# Substitutions in a minibinder against a Paracoccidioides VOC domain-containing protein

Target, the VOC domain-containing protein from Paracoccidioides: MATQQKSIILTLPATDIAASTRFGTALGFKLGPYSDSKWNVHLEHDKSFSIFYTTHVMFSKWLPKEREIACTKAVHEMIVTISVDSNEEVDALVEKGLAAGGTRGPDMLADGGNACGVEEGVKAADHPMPHSRSVLDPDGHLFEFVCFNMEAPEGKKDEN

Starting binder: GRARIDVVPVDQDDEPYHLLFVTDLDEDGEELAMRSPKLERVEDPEALAERAEAKAEEILAELR

Modelled complex:
């Protein structure tokens, strides 16, 4: 158990934590209470999820001996996915990230929404399909925003 | 110059602040060290961009 309240804390290495802070703030993260003055900035999404943007010097000291920080402009291991309540919010967050030093990432669901439990034959006009867009932070960490759109079709229990 | 200042608007406890990052530079413009960031309350959010620029100049003057 890492905390009394269960939470996910994501520590990301950053080459320029001021730039990373600008990016995270534009995405709606708030300054958290654990910002170490020159090594870390704590950006809080809510009580259950935070990001620590950490300098490479400090991040390297936390790695196992002989391990290196991955170059996220060349390789990826992880996607940070944050669900939101509307397609419009997805698009707005990506645009805010782009305006704050981010780079546009791929549309991860361009091949359809089958992975989100949409049944075969459900059409875009009825849309239960997720809407997802992505943006890379200044170091190339990949953030996805998704609206799952999991509403059942209105009044479809039994139409006779 | 001798220092770079990044003025970043942040929100803490639903109040607007500037988080000021000061990085000392060598004569080639390479980073020597970043100082502890300073958190300053924003009293007039509508003038945020203009205040950020003025704040950066004020800090640079203090570093001399």
């Amino acid at each position: 158990m890492a905390t009394q309240q269960k939470s996910i804390i994501l520590t990301l290495p950053a080459t320029d934590i001021a730039a990373s802070t600008r990016f995270g703030t534009a995405l709606g993260f708030k300054l958290g209470p654990y910002s170490d003055s020159k090594w870390n900035v704590h950006l809080e999404h809510d009580k259950s999820f935070s990001i620590f943007y950490t300098t490479h010097v400090m991040f390297s000291k936390w790695l196992p001996k002989e391990r290196e920080i991955a170059c996220t402009k060349a390789v990826h291991e992880m996607i940070v996915t944050i669900s939101v309540d509307s397609n419009e919010e997805v698009d707005a967050l990506v645009e805010k990230g782009l305006a704050a030093g981010g780079t546009r990432g791929p549309d991860m669901l361009a091949d359809g929404g089958n992975a989100c439990g949409v049944e075969e034959g459900v059409k875009a006009a009825d849309h239960p399909m997720p809407h997802s867009r992505s943006v890379l932070d200044p170091d190339g960490h990949l953030f996805e925003f998704v609206c799952f759109n999991m509403e059942a079709p209105e009044g479809k229990k039994d139409e006779n | 110059g001798r220092a770079r200042i990044d003025v970043v608007p942040v929100d803490q406890d639903d109040e607007p602040y500037h988080l000021l990052f000061v990085t000392d530079l060598d004569e080639d413009g390479e980073e020597l060290a970043m100082r502890s960031p300073k958190l300053e309350r924003v009293e007039d959010p509508e003038a945020l961009a203009e205040r950020a620029e003025a704040k950066a100049e004020e800090i640079l003057a203090e570093l001399r």

All structures and outcomes described here are computed predictions, and none has been checked by experiment.

1. Asp6Tyr and Val7Tyr, in the binder's first strand, give a mutant that is inferior to the starting design by the score. Neither design docks in a reliable position, so contacts cannot explain the difference. The starting design remains the current lead.

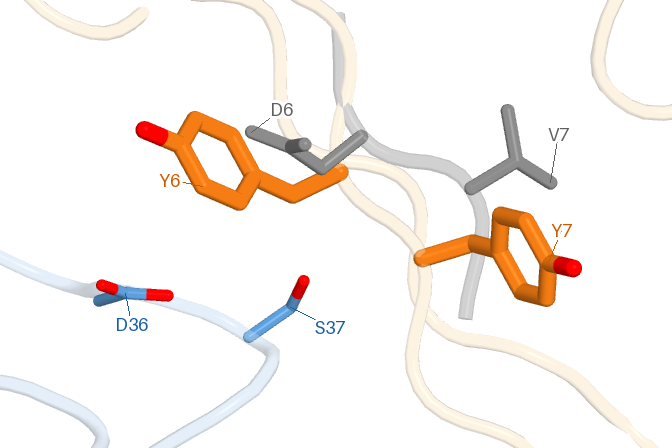
Asp6Tyr and Val7Tyr near target Asp36 and Ser37, with the old binder overlaid on the new pose, old side chains in gray, new ones in orange and target residues in blue. Throughout, dashed lines are the polar contacts of just the one model drawn; only those that persist from model to model count as bonds in the text.

2. Asp11Glu in the first strand, Ser36Phe in the third and Glu57Arg in the helix are together predicted to weaken binding. The placement is still too uncertain to suggest a reason, and the mutant is dropped.

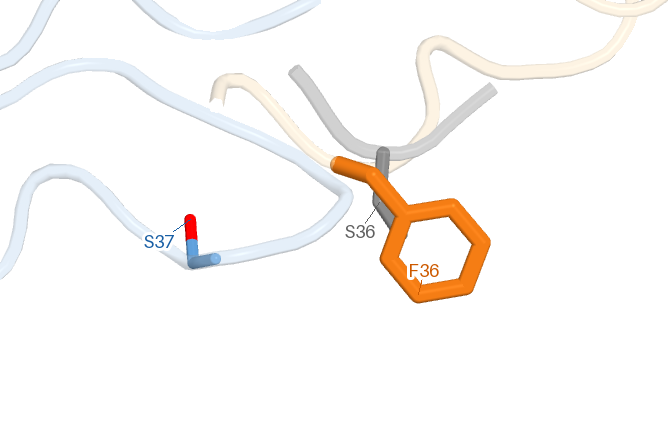
Ser36Phe beside target Ser37.

3. Glu31Met in a loop, with Arg35Asp and Ser36Phe in the third strand, is predicted to stabilize the complex greatly. A defined interface now appears. Binder Asp35 hydrogen-bonds to target Ser37 and forms a salt bridge with target Lys38, which the former arginine may have repelled. Phe36 rests against target Asp36, Ser37 and Val41, and its backbone hydrogen-bonds to that of Ser37. Met31 only grazes target Thr55. Phe36 is not sufficient in mutant 2, so it probably depends on the substitutions that accompany it. This mutant becomes the current lead.

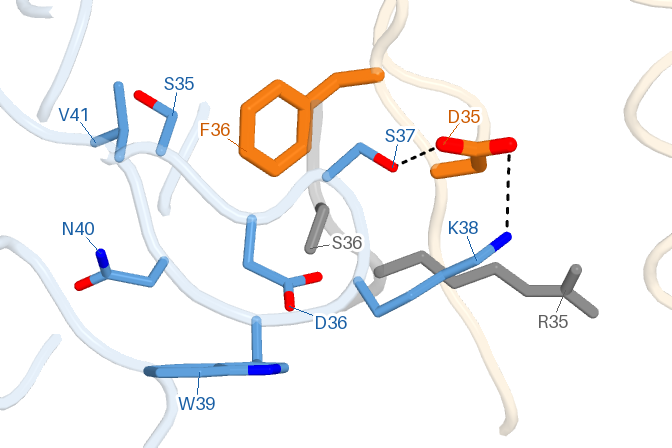
Ser36Phe and Arg35Asp along target Ser35 to Val41, with the old binder overlaid on the new pose.

4. Phe21Leu with Phe36His is expected to reduce affinity sharply. In the current lead, second-strand Phe21 covers Ile17, Ala18 and Thr21 on a target helix, while Phe36 reaches target Val41. The mutant has no dependable placement, perhaps because the smaller leucine and more polar histidine cover these surfaces poorly. It is discarded.

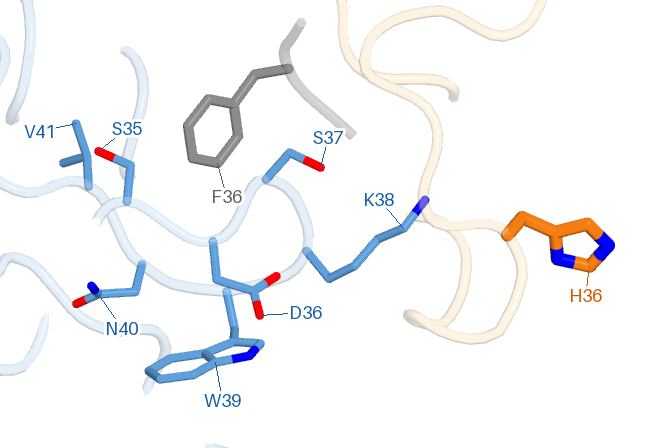
Phe36His near target Ser35 to Val41, with the mutant overlaid on the earlier pose.

5. Asp14Asn and Phe21His make the design far inferior by the score, and neither is kept. Asparagine removes the charge that lets binder loop residue 14 pair with target Lys30, and histidine puts a polar ring where Phe21 meets target Ile17 and Ala18. Either could explain why the pose becomes uncertain.

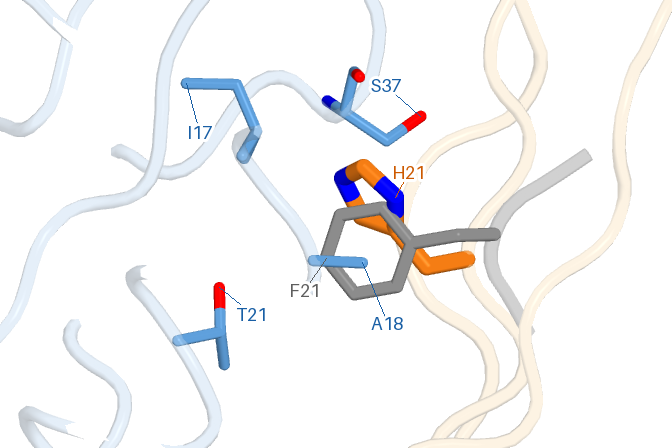
Phe21His with target Ile17, Ala18, Thr21 and Ser37.

6. Pro9Met, Val10Tyr, Asp14Trp and Asp35His are predicted to destabilize the complex severely. In the current lead, Pro9 brushes target Thr25, Val10 sits against target Leu31, and the two aspartates pair with target Lys30 and Lys38. Removing both charges while adding bulk plausibly accounts for the loss of a defined interface. The current lead stands.

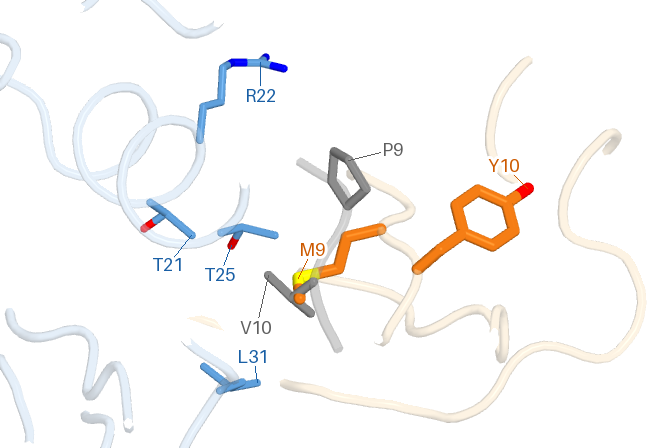
Val10Tyr and Pro9Met near target Thr21, Arg22, Thr25 and Leu31, overlaid on the earlier pose.

7. With Asp35Arg, Phe36Gln, Arg51Leu and Glu57Arg, binding is predicted to weaken greatly. Arg35 would put a positive charge beside target Lys38, and Gln36 gives up the aromatic packing. These are likelier causes of the unresolved pose than the changes at helix positions 51 and 57, which have no lasting target contact in the current lead. None is kept.

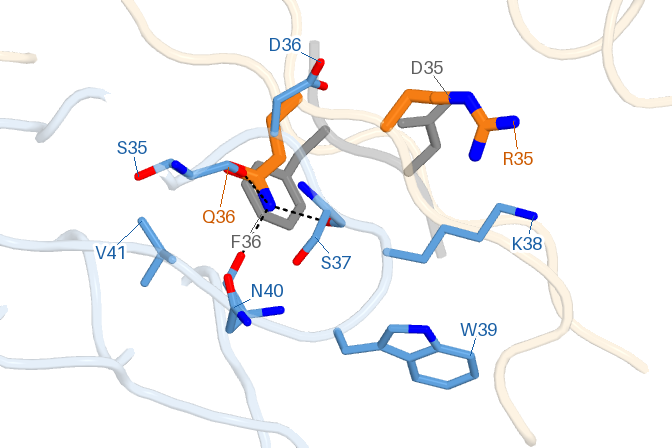
Phe36Gln and Asp35Arg beside target Ser35 to Val41.

8. Asp6Glu, Leu19Met and Phe36Ala are expected to reduce affinity by a large margin, and are dropped. In the current lead, Asp6 touches target Ala18 and pairs with target Arg22, and second-strand Leu19 lies against target Leu31. The mutant cannot be placed reliably. Removing the Phe36 ring is the most drastic change chemically, though its effect is not isolated.

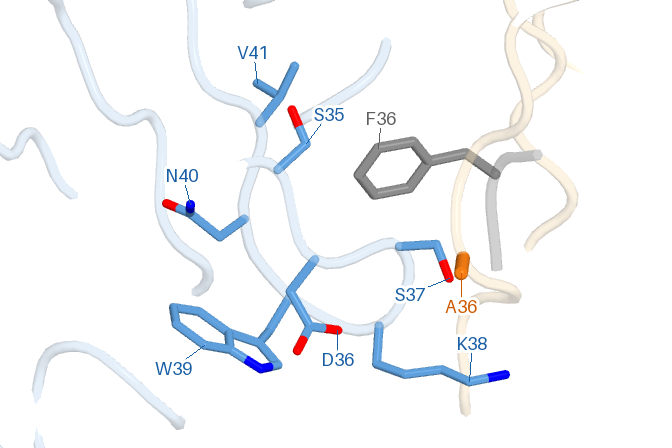
Phe36Ala near target Ser35 to Val41, overlaid on the earlier pose.

9. Arg4His, Val10Asn, Asp11Tyr and Asp35His yield a mutant far inferior by the score. Binder Arg4, Asp11 and Asp35 form salt bridges with target Asp16, Lys30 and Lys38, respectively, and their replacements are largely uncharged. Asn10 also offers a polar amide to hydrophobic target Leu31. No clear pose remains, and the current lead is unchanged.

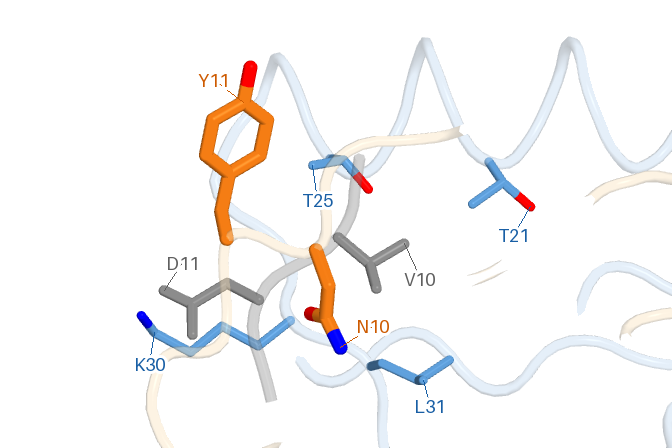
Asp11Tyr and Val10Asn near target Thr21, Thr25, Lys30 and Leu31, overlaid on the earlier pose.

10. Asp11Thr and Gln12Val, neighbors in the first strand, are predicted to destabilize the complex strongly. Besides pairing with target Lys30, Asp11 shares a backbone hydrogen bond with target Leu31. Gln12 leans on that leucine and hydrogen-bonds to the backbone of target Gly32. Threonine lacks the charge and valine the amide, which may be why docking becomes uncertain. Both are discarded.

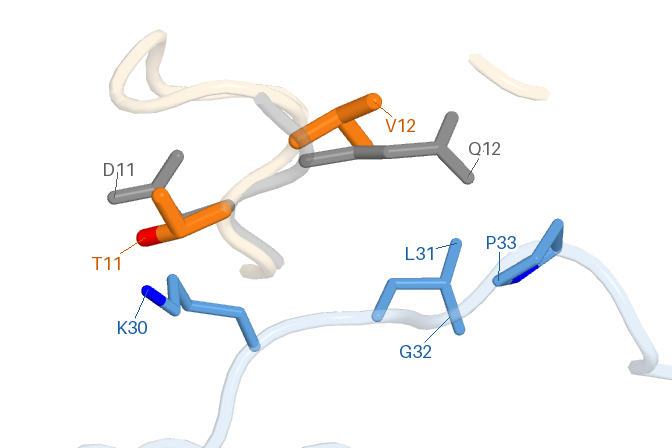
Asp11Thr and Gln12Val beside target Lys30 to Pro33.

11. Pairing Asp11Thr with Phe36Glu is expected to reduce affinity steeply. Target Lys30 again loses an acidic partner, and a carboxylate replaces the ring beside target Asp36, where repulsion is likely. The mutant finds no settled position and is set aside.

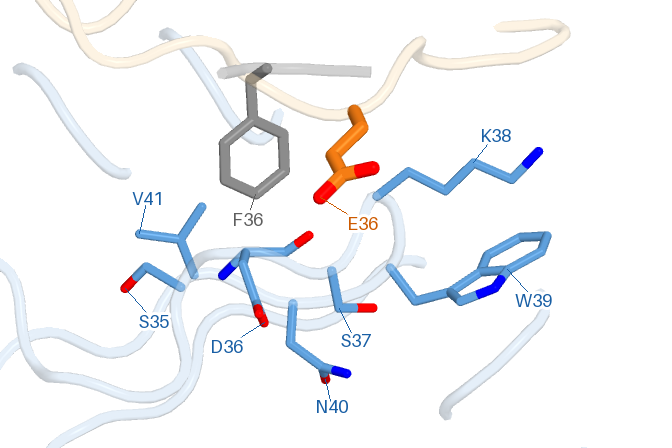
Phe36Glu with target Ser35 to Val41.

12. Asp11Trp, Phe21Thr, Met34Asp and Phe36Thr are predicted to weaken binding drastically. They remove a salt bridge and two interface phenylalanines, and introduce a charge where Met34 lightly touches several target residues, including Ile17 and Trp39. The loss of a credible pose cannot be assigned to any one of them. The current lead stays.

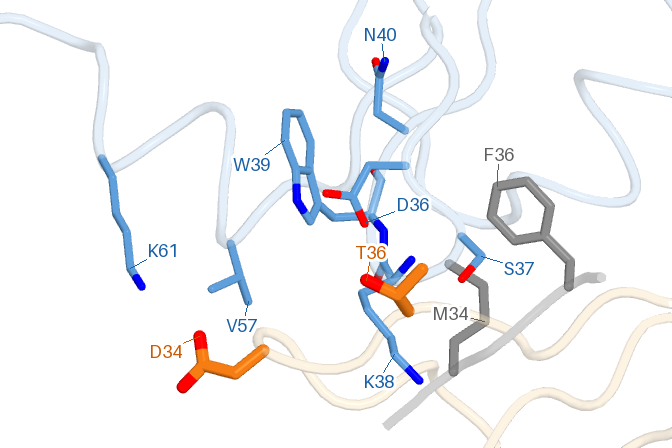
Phe36Thr and Met34Asp near target Asp36 to Asn40, Val57 and Lys61, overlaid on the earlier pose.

13. Asp11Asn with Gln12Leu is far inferior by the score and is not kept. Asparagine preserves aspartate's size without its charge, and leucine's side chain cannot hydrogen-bond to target Gly32. The placement is again unreliable, suggesting that this target loop needs polar complementarity as well as shape.

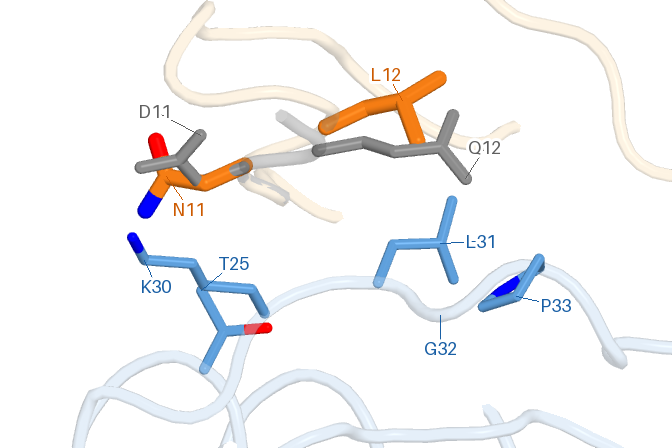
Asp11Asn and Gln12Leu with target Thr25 and Lys30 to Pro33.

14. Asp11Glu, Gln12Val and Phe36Ile are predicted to destabilize the complex, although a defined pose survives. Glu11 keeps the backbone bond to target Leu31 but makes no salt bridge with target Lys30. Val12 still touches Leu31 but lacks the bond to target Gly32. Ile36 only skims target Ile17, Ser37 and Lys38, and binder positions 35 and 36 both lose their hydrogen bonds to Ser37. A new contact between Met31 and target Asp16 apparently cannot compensate, and the mutant is dropped.

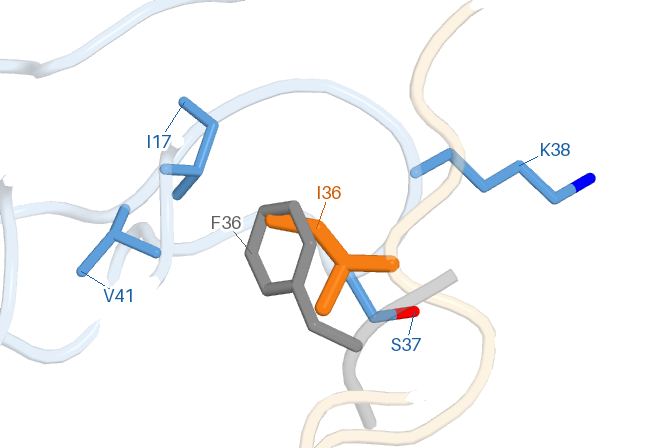
Phe36Ile near target Ile17, Ser37, Lys38 and Val41, with the old binder overlaid on the new pose.

15. Gln12Val and Phe36Ile, with Asp11 left in place, are expected to reduce affinity. Val12 contacts only target Leu31, and Ile36 only target Lys38. The hydrogen bonds to target Gly32 and Ser37 disappear again, as does the salt bridge from position 11, so Glu11 is not needed to explain those losses in mutant 14. Since Val12 permits a defined pose here, Thr11 looks the more disruptive substitution in mutant 10. Mutant 3 remains the current lead.

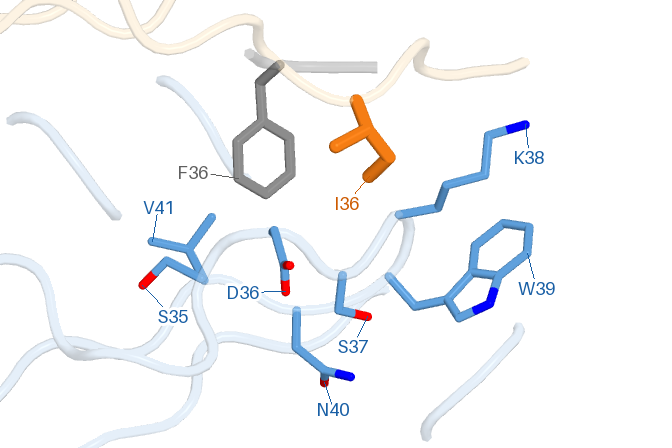
Phe36Ile beside target Ser35 to Val41.

16. Asp11Glu and Pro37Ala are predicted to strengthen binding. Glu11 retains the packing and salt bridge with target Lys30 and the backbone bond to target Leu31. Binder position 37 makes no persistent contact before or after, but nearby Met34 now settles against target Ile17 and Lys38, possibly because removing proline relaxes the third strand. The gain comes despite binder Asp6 approaching the like charge of target Asp16. The two effects are not separated, and both substitutions enter the current lead.

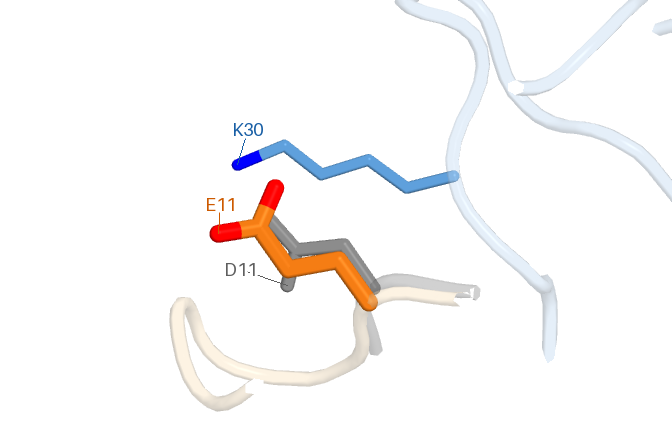
Asp11Glu beside target Lys30.

17. Arg4Lys, Tyr17Trp, His18Asn and Glu57Arg give a mutant superior to the current lead by the score. Lys4 preserves the salt bridge with target Asp16. In the second strand, Trp17 gives up the tyrosine's contact with target Leu31, while binder positions 18 and 57 remain without regular contacts. The hydrogen bond from Gln12 to target Gly32, seen earlier in mutant 3, is regained. These contacts do not clearly explain the improvement, and all four substitutions are carried forward.

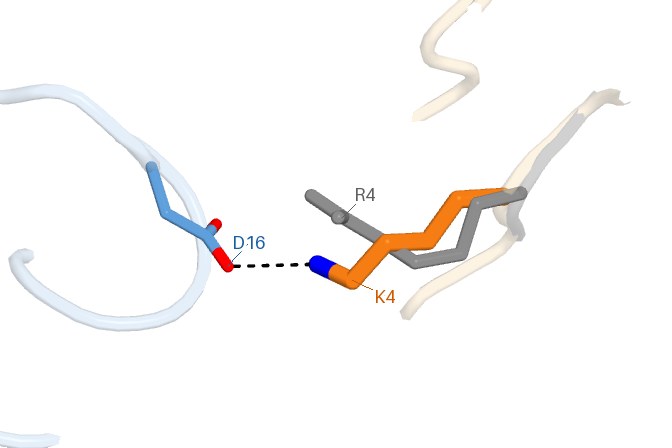
Arg4Lys beside target Asp16.

Mutant 17, which also carries the substitutions of mutants 3 and 16, is the best design overall. Its interface is modelled with confidence, and it is predicted to bind far more strongly than the starting design.

Final binder: GRAKIDVVPVEQDDEPWNLLFVTDLDEDGEMLAMDFAKLERVEDPEALAERAEAKAREILAELR

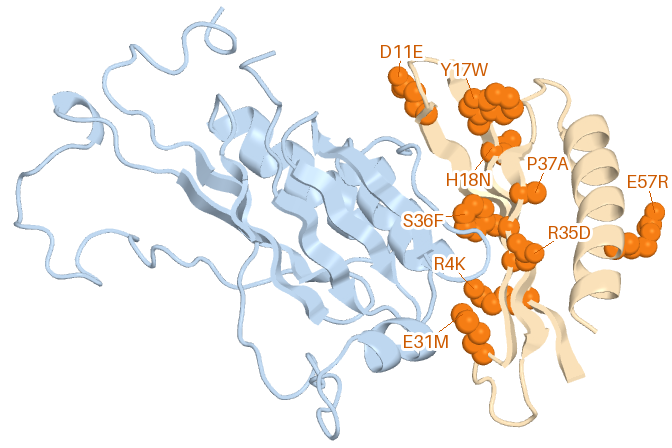
The whole final complex, with the target in pale blue, the binder in pale orange and side chains that differ from the start as orange spheres.

The predictions favor a binder whose strands combine hydrophobic packing with matched charges. Binder Val8 and Phe21 cover the target helix around Ala18 and Thr21, Val10 and Leu19 meet target Leu31, and Met34 lies against target Ile17, Lys38 and Trp39. At binder position 36, phenylalanine appears best suited to target Asp36, Ser37 and Val41. The favored polar groups are a positive side chain at position 4 for target Asp16, acids at 11 and 35 for target Lys30 and Lys38, and glutamine at 12 for the backbone of target Gly32.

The predictions argue against removing those acids, replacing Gln12 with a hydrophobic residue, or making Phe21 or Phe36 smaller or more polar. Because every mutant carries more than one substitution, these preferences are inferred from combinations.